The target was the NIF system FeS cluster assembly NifU C-terminal domain-containing protein from Candidatus Babeliales.

Target sequence: MGLVDNNQLLVQVRQELEQMQPYVQSHGGEIELVCVKDYNVVIRLKGACDTCPLSFYTVTFGLEQRLQKTINPAIRIIVED

Starting antibody Fv, numbered sequentially along each chain: VH: QVQLQESGPGLVKPSETLSVTCTVSGGSISSRDYFWGWIRQPPGKGLEWIGSILVGEKPKYNPSLKSRVTISVDTSKNQFSLKLSSVTAADTAVYYCARMGVKDEEDGIPILIPVFSHWGQGTLVTVSS VL: DIQMTQSPSTLSASVGDSVTITCRASQSISNNLAWYQQKPGKAPKLLIYKASTLYSGVPSRFSGSGSGTEFTLTISSLQPDDFATYYCQQYYSWPATFGQGTKLEIK

All structures and binding effects were predicted by computer rather than measured.

## Trial 1: heavy I111Y/L112W

In CDR-H3, heavy Ile111 rested against target Thr58 and heavy Leu112 against target Phe61. Making both aromatic was predicted to impair binding severely. The complex could not be modelled reliably, perhaps because one or both rings crowded the target helix.

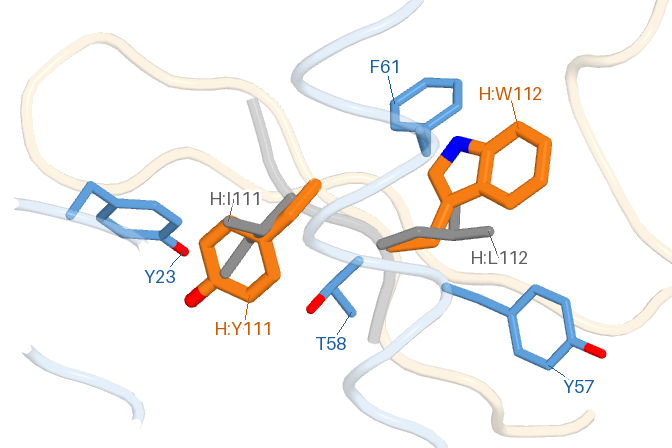
Heavy I111Y/L112W near target Tyr23, Tyr57, Thr58 and Phe61, with old side chains gray, new ones orange and target residues blue. Dashes in these pictures mark polar contacts in a single prediction; the description keeps to bonds found in a majority of the models.

## Trial 2: heavy I111A, light Y92M

Heavy Ile111, beside target Thr58, was shortened, and light Tyr92, a CDR-L3 residue grazing target Cys52 and Pro53, became methionine. Predicted binding was essentially unchanged, and the baseline stood. Alanine still reached Thr58 and methionine remained peripheral, suggesting that neither original side chain was essential.

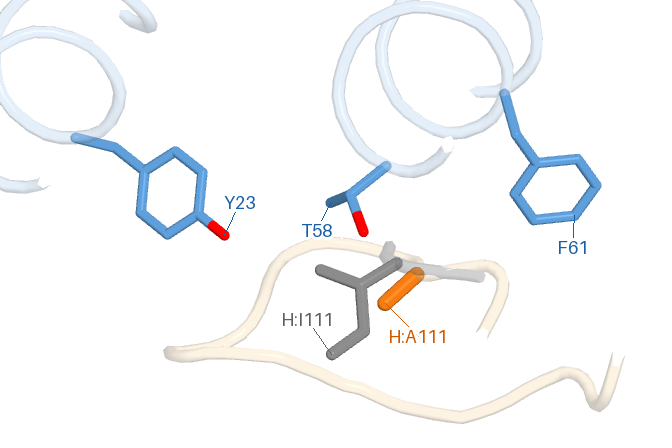
Heavy I111A with target Tyr23, Thr58 and Phe61.

## Trial 3: heavy I111V

This mutation removed one carbon from the isoleucine touching target Thr58. It was predicted to make little difference and was not kept. Valine contacted both Thr58 and target Tyr23, apparently serving as an equivalent branched hydrophobe.

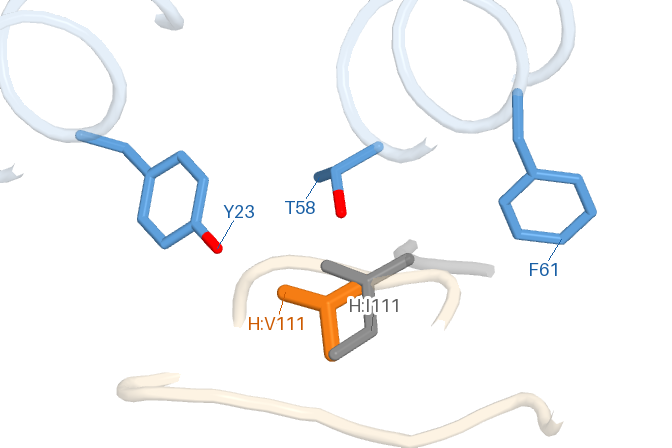
Heavy I111V beside target Tyr23, Thr58 and Phe61.

## Trial 4: heavy M100R

Heavy Met100 in CDR-H3 lay against target Tyr57. Arginine there was predicted to impair binding greatly. No dependable complex emerged, possibly because a long, positively charged side chain could not be accommodated beside the ring.

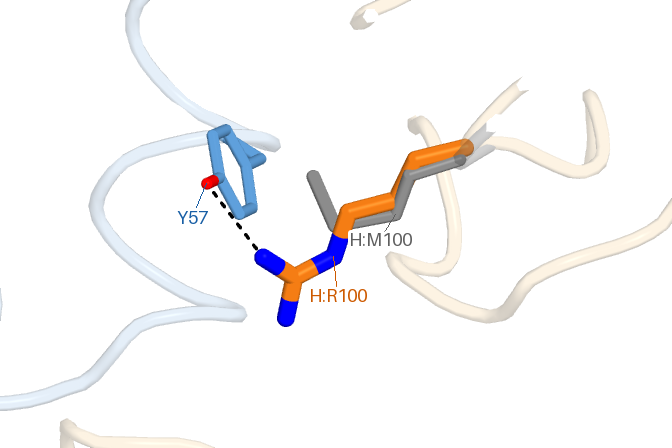
Heavy M100R next to target Tyr57.

## Trial 5: heavy I109V/P110G

In CDR-H3, heavy Ile109 touched target Tyr23 and heavy Pro110 touched target Phe61. The paired mutations were predicted to impair binding. The antibody's placement became uncertain; reduced nonpolar surface and a more flexible backbone may both have contributed.

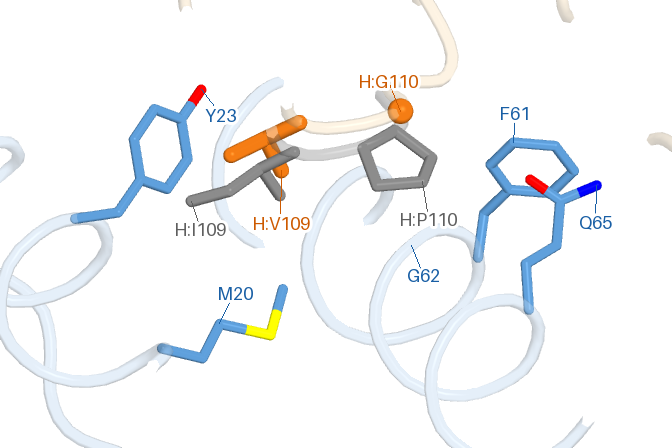
Heavy I109V/P110G with target Met20, Tyr23, Phe61, Gly62 and Gln65.

## Trial 6: heavy F35Y/P114L

Heavy Phe35 in CDR-H1 met target Tyr57, while heavy Pro114 in CDR-H3 sat against target Pro53, Leu54 and Tyr57. Together, tyrosine and leucine were predicted to impair binding. No reliable arrangement was found, and the two effects could not be separated in this trial.

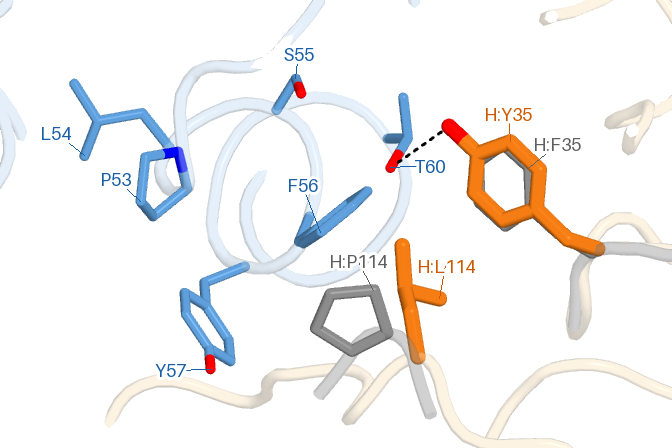
Heavy F35Y/P114L near target Pro53, Leu54, Ser55, Phe56, Tyr57 and Thr60.

## Trial 7: heavy L112I/P114I

Isoleucine replaced both heavy Leu112, against target Phe61, and heavy Pro114, against target Pro53, Leu54 and Tyr57. Binding was predicted to be impaired, and the complex was again poorly defined. Both positions stayed hydrophobic, so side-chain shape or proline's backbone constraint probably mattered.

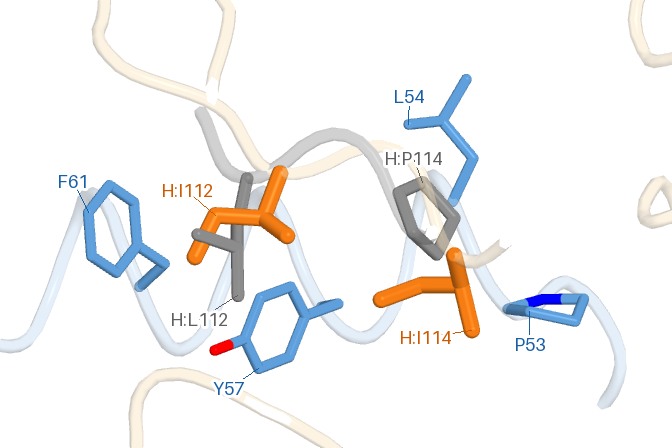
Heavy L112I/P114I with target Pro53, Leu54, Tyr57 and Phe61.

## Trial 8: light N32T

Light Asn32 in CDR-L1 only brushed target Leu54. Threonine left predicted binding much as it was and was not adopted. Its contact was equally faint, consistent with a position at the rim of the interface.

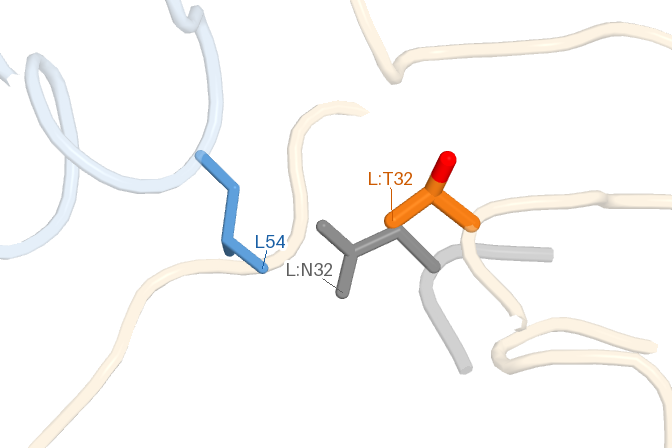
Light N32T beside target Leu54.

## Trial 9: heavy G108W

Heavy Gly108 in CDR-H3 had no consistent contact with the target. Introducing tryptophan was predicted to impair binding. The resulting model was unreliable, perhaps because the loop needed glycine's backbone freedom or had no room for an indole.

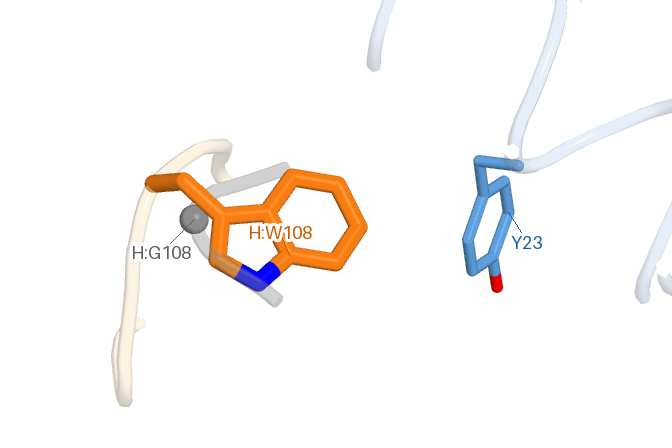
Heavy G108W, overlaid on the earlier design's pose, near target Tyr23.

## Trial 10: heavy P110R, light W94Q

Heavy Pro110 contacted target Phe61, and light Trp94 in CDR-L3 covered target Thr51, Cys52, Pro53, Phe56 and Tyr57. Replacing both was predicted to have little effect, so the baseline remained. Both new residues merely skimmed the target, and heavy Pro114 lost contact with Pro53 and Leu54. These losses did not explain the neutral result.

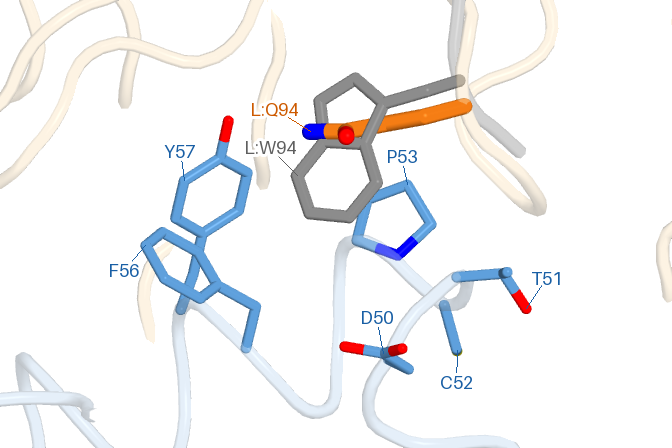
Light W94Q with target Asp50, Thr51, Cys52, Pro53, Phe56 and Tyr57.

## Trial 11: heavy F35Y

A hydroxyl was added to heavy Phe35, the ring contacting target Tyr57. This was predicted to improve binding and became the baseline. Tyrosine kept that contact, while heavy Glu106 lost its hydrogen bond to target Tyr23, so the contacts offered no clear reason for the gain. The result pointed to P114L as the likely liability in trial 6.

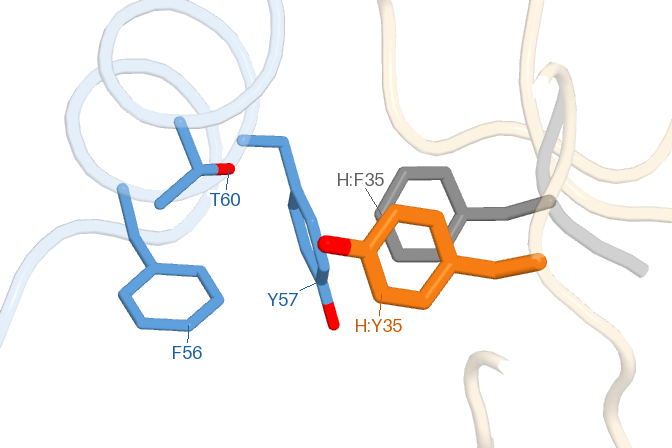
Heavy F35Y among target Phe56, Tyr57 and Thr60.

## Trial 12: light W94F

Light Trp94, spanning target Thr51, Cys52, Pro53, Phe56 and Tyr57, was exchanged for a smaller aromatic residue. The mutation was predicted to impair binding. Yet phenylalanine retained these partners and added a backbone hydrogen bond to Thr51, and heavy Glu106 regained target Tyr23. Size alone was an unconvincing explanation, since glutamine had been tolerated in trial 10.

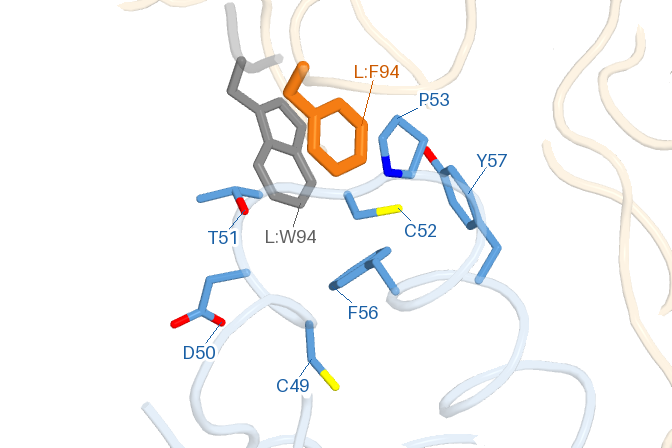
Light W94F with target Cys49, Asp50, Thr51, Cys52, Pro53, Phe56 and Tyr57.

## Trial 13: heavy Y35F/I111Q

Heavy Tyr35, against target Tyr57, reverted to phenylalanine, and heavy Ile111, against target Thr58, became glutamine. No appreciable change in binding was predicted, and the baseline kept Tyr35 and Ile111. Both contacts persisted. Glutamine may have offset the reversion, but it was not tested alone.

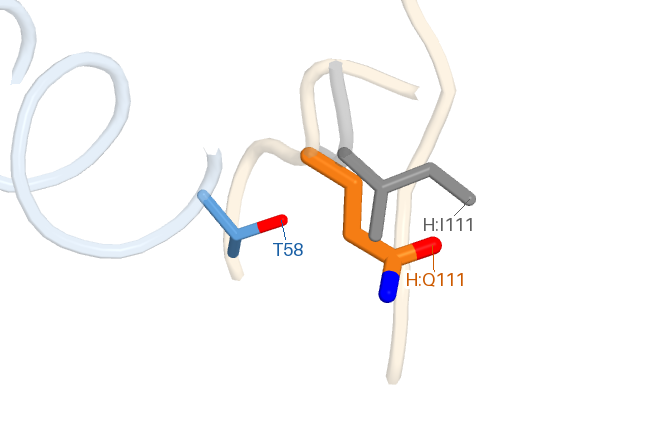
Heavy I111Q beside target Thr58.

## Trial 14: heavy G56S/I111W

Heavy Gly56 in CDR-H2 grazed target Ile78, and heavy Ile111 contacted target Thr58. Serine and tryptophan together were predicted to impair binding sharply, leaving no credible complex. As in trial 1, an aromatic ring at 111 may have fitted poorly, although losing the glycine could also have been responsible.

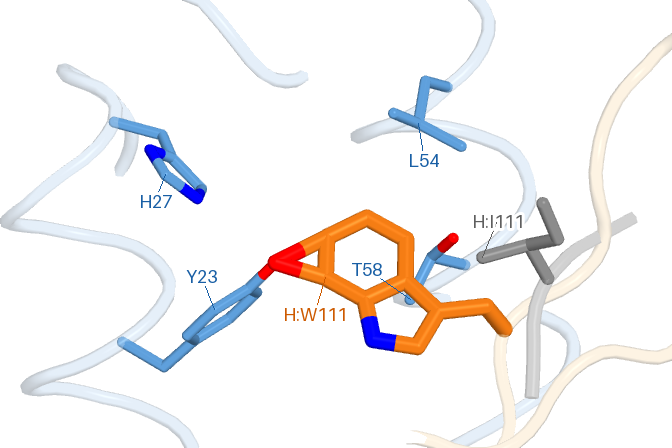
Heavy I111W near target Tyr23, His27, Leu54 and Thr58.

## Trial 15: heavy E106D/I111R

In the baseline, heavy Glu106 in CDR-H3 had no stable partner, while heavy Ile111 still touched target Thr58. The double mutation was predicted to improve binding and was carried forward. Asp106 lay against target Tyr23 and hydrogen-bonded to it and to target His27, while Arg111 kept the Thr58 contact. The shorter acid may have positioned its carboxylate better, though neither mutation was isolated.

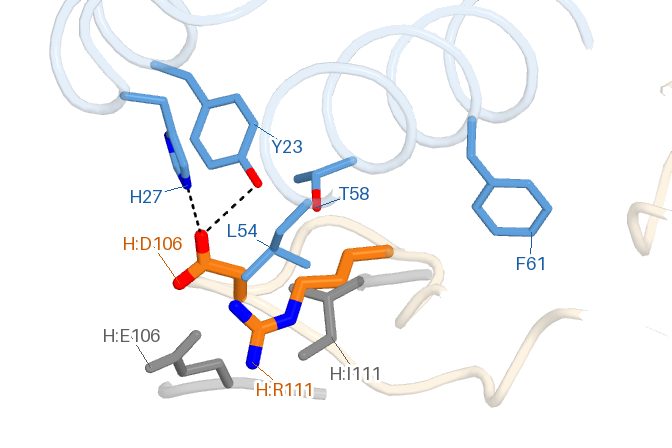
Heavy E106D/I111R with target Tyr23, His27, Leu54, Thr58 and Phe61.

## Trial 16: heavy E57F, light S93H

Heavy Glu57 in CDR-H2 touched target Ile78 and hydrogen-bonded to the backbone of target Val79; light Ser93 in CDR-L3 brushed target Thr51 and Pro53. Mutating both was predicted to impair binding. Heavy Phe57 contacted target Phe56, Thr60, Ile77 and Val79, whereas light His93 stayed marginal. The wider packing may not have compensated for losing the Ile78 contact and two hydrogen bonds, to Val79 and from heavy Asp106 to target His27.

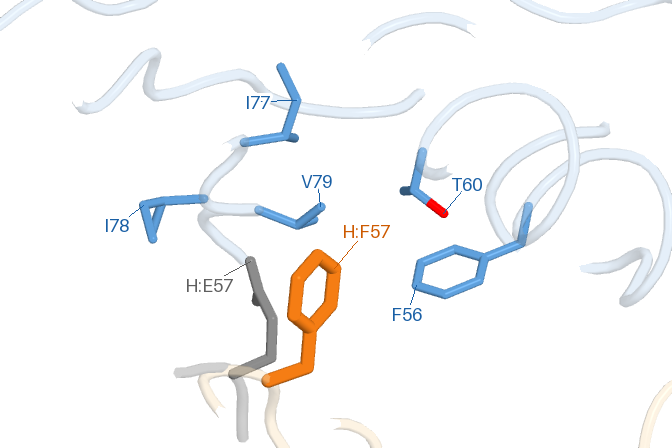
Heavy E57F among target Phe56, Thr60, Ile77, Ile78 and Val79.

## Trial 17: heavy E57L/M100D

Heavy Glu57, which engaged target Ile78 and Val79, became leucine, and heavy Met100, against target Tyr57, became aspartate. The pair was predicted to improve binding and formed the new baseline. Leu57 nestled against target Thr60, Ile78 and Val79, and Asp100 hydrogen-bonded to Tyr57. Heavy Tyr35 gained contact with target Phe56 and a hydrogen bond to Thr60, and heavy Leu112 reached Tyr57.

The hydrogen bonds to Val79 and target His27 were lost here too, as was the contact between light Tyr91 and target Leu54. Leucine plausibly suited the nonpolar strand and aspartate the tyrosine hydroxyl, but their individual contributions were unresolved.

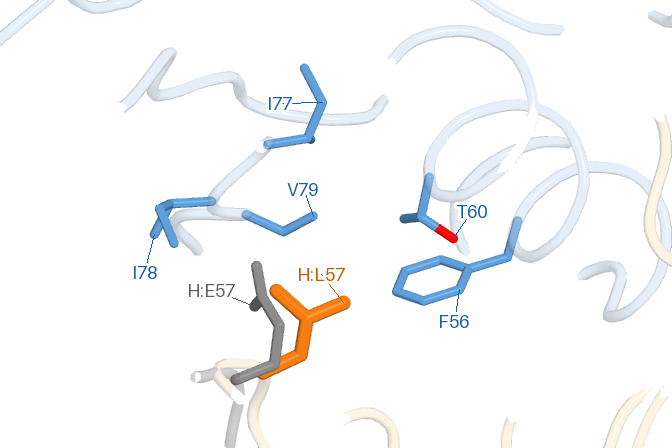
Heavy E57L among target Phe56, Thr60, Ile77, Ile78 and Val79.

## Final design and target preferences

The best design carried heavy F35Y/E57L/M100D/E106D/I111R. It had a confidently modelled interface and was predicted to bind far better than the starting antibody.

Final sequence: VH: QVQLQESGPGLVKPSETLSVTCTVSGGSISSRDYYWGWIRQPPGKGLEWIGSILVGLKPKYNPSLKSRVTISVDTSKNQFSLKLSSVTAADTAVYYCARDGVKDEDDGIPRLIPVFSHWGQGTLVTVSS VL: DIQMTQSPSTLSASVGDSVTITCRASQSISNNLAWYQQKPGKAPKLLIYKASTLYSGVPSRFSGSGSGTEFTLTISSLQPDDFATYYCQQYYSWPATFGQGTKLEIK

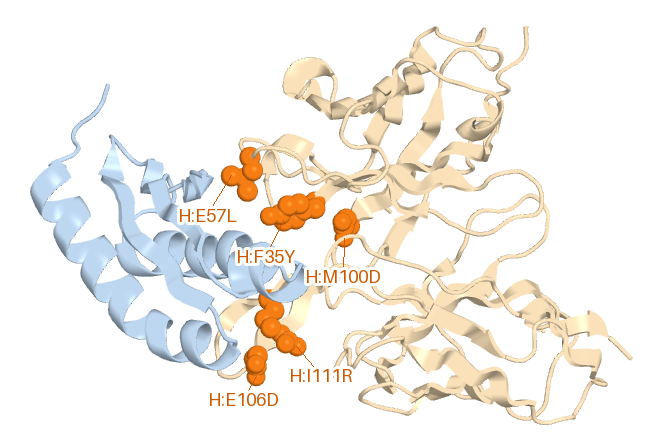
The final complex, with the target pale blue, the antibody pale orange and side chains differing from the start as orange spheres.

The predictions favored close nonpolar packing on the target's helical surface from Pro53 to Phe61, with Tyr57 at its center. Heavy Pro114, heavy Leu112 and light Trp94 covered this surface, supported by heavy Ile109 on target Tyr23 and heavy Pro110 on target Phe61. Tyrosine was preferred at heavy 35, the only gain isolated by a single mutation.

In paired mutations, the predictions also favored short acids at heavy 100 and 106, hydrogen-bonding to target Tyr57 and Tyr23, and leucine at heavy 57 against the strand bearing target Ile78 and Val79. Heavy Arg32 and Lys58 formed modelled salt bridges with target Glu64 and Asp81, respectively, but were never varied. Heavy 111 accepted small, aliphatic or flexible polar side chains.

The predictions argued against arginine at heavy 100, tryptophan at heavy 108 and phenylalanine at light 94. On evidence from paired mutations only, they also disfavored aromatic rings at heavy 57 and 111, heavy I109V/P110G, and replacing heavy Leu112 or Pro114.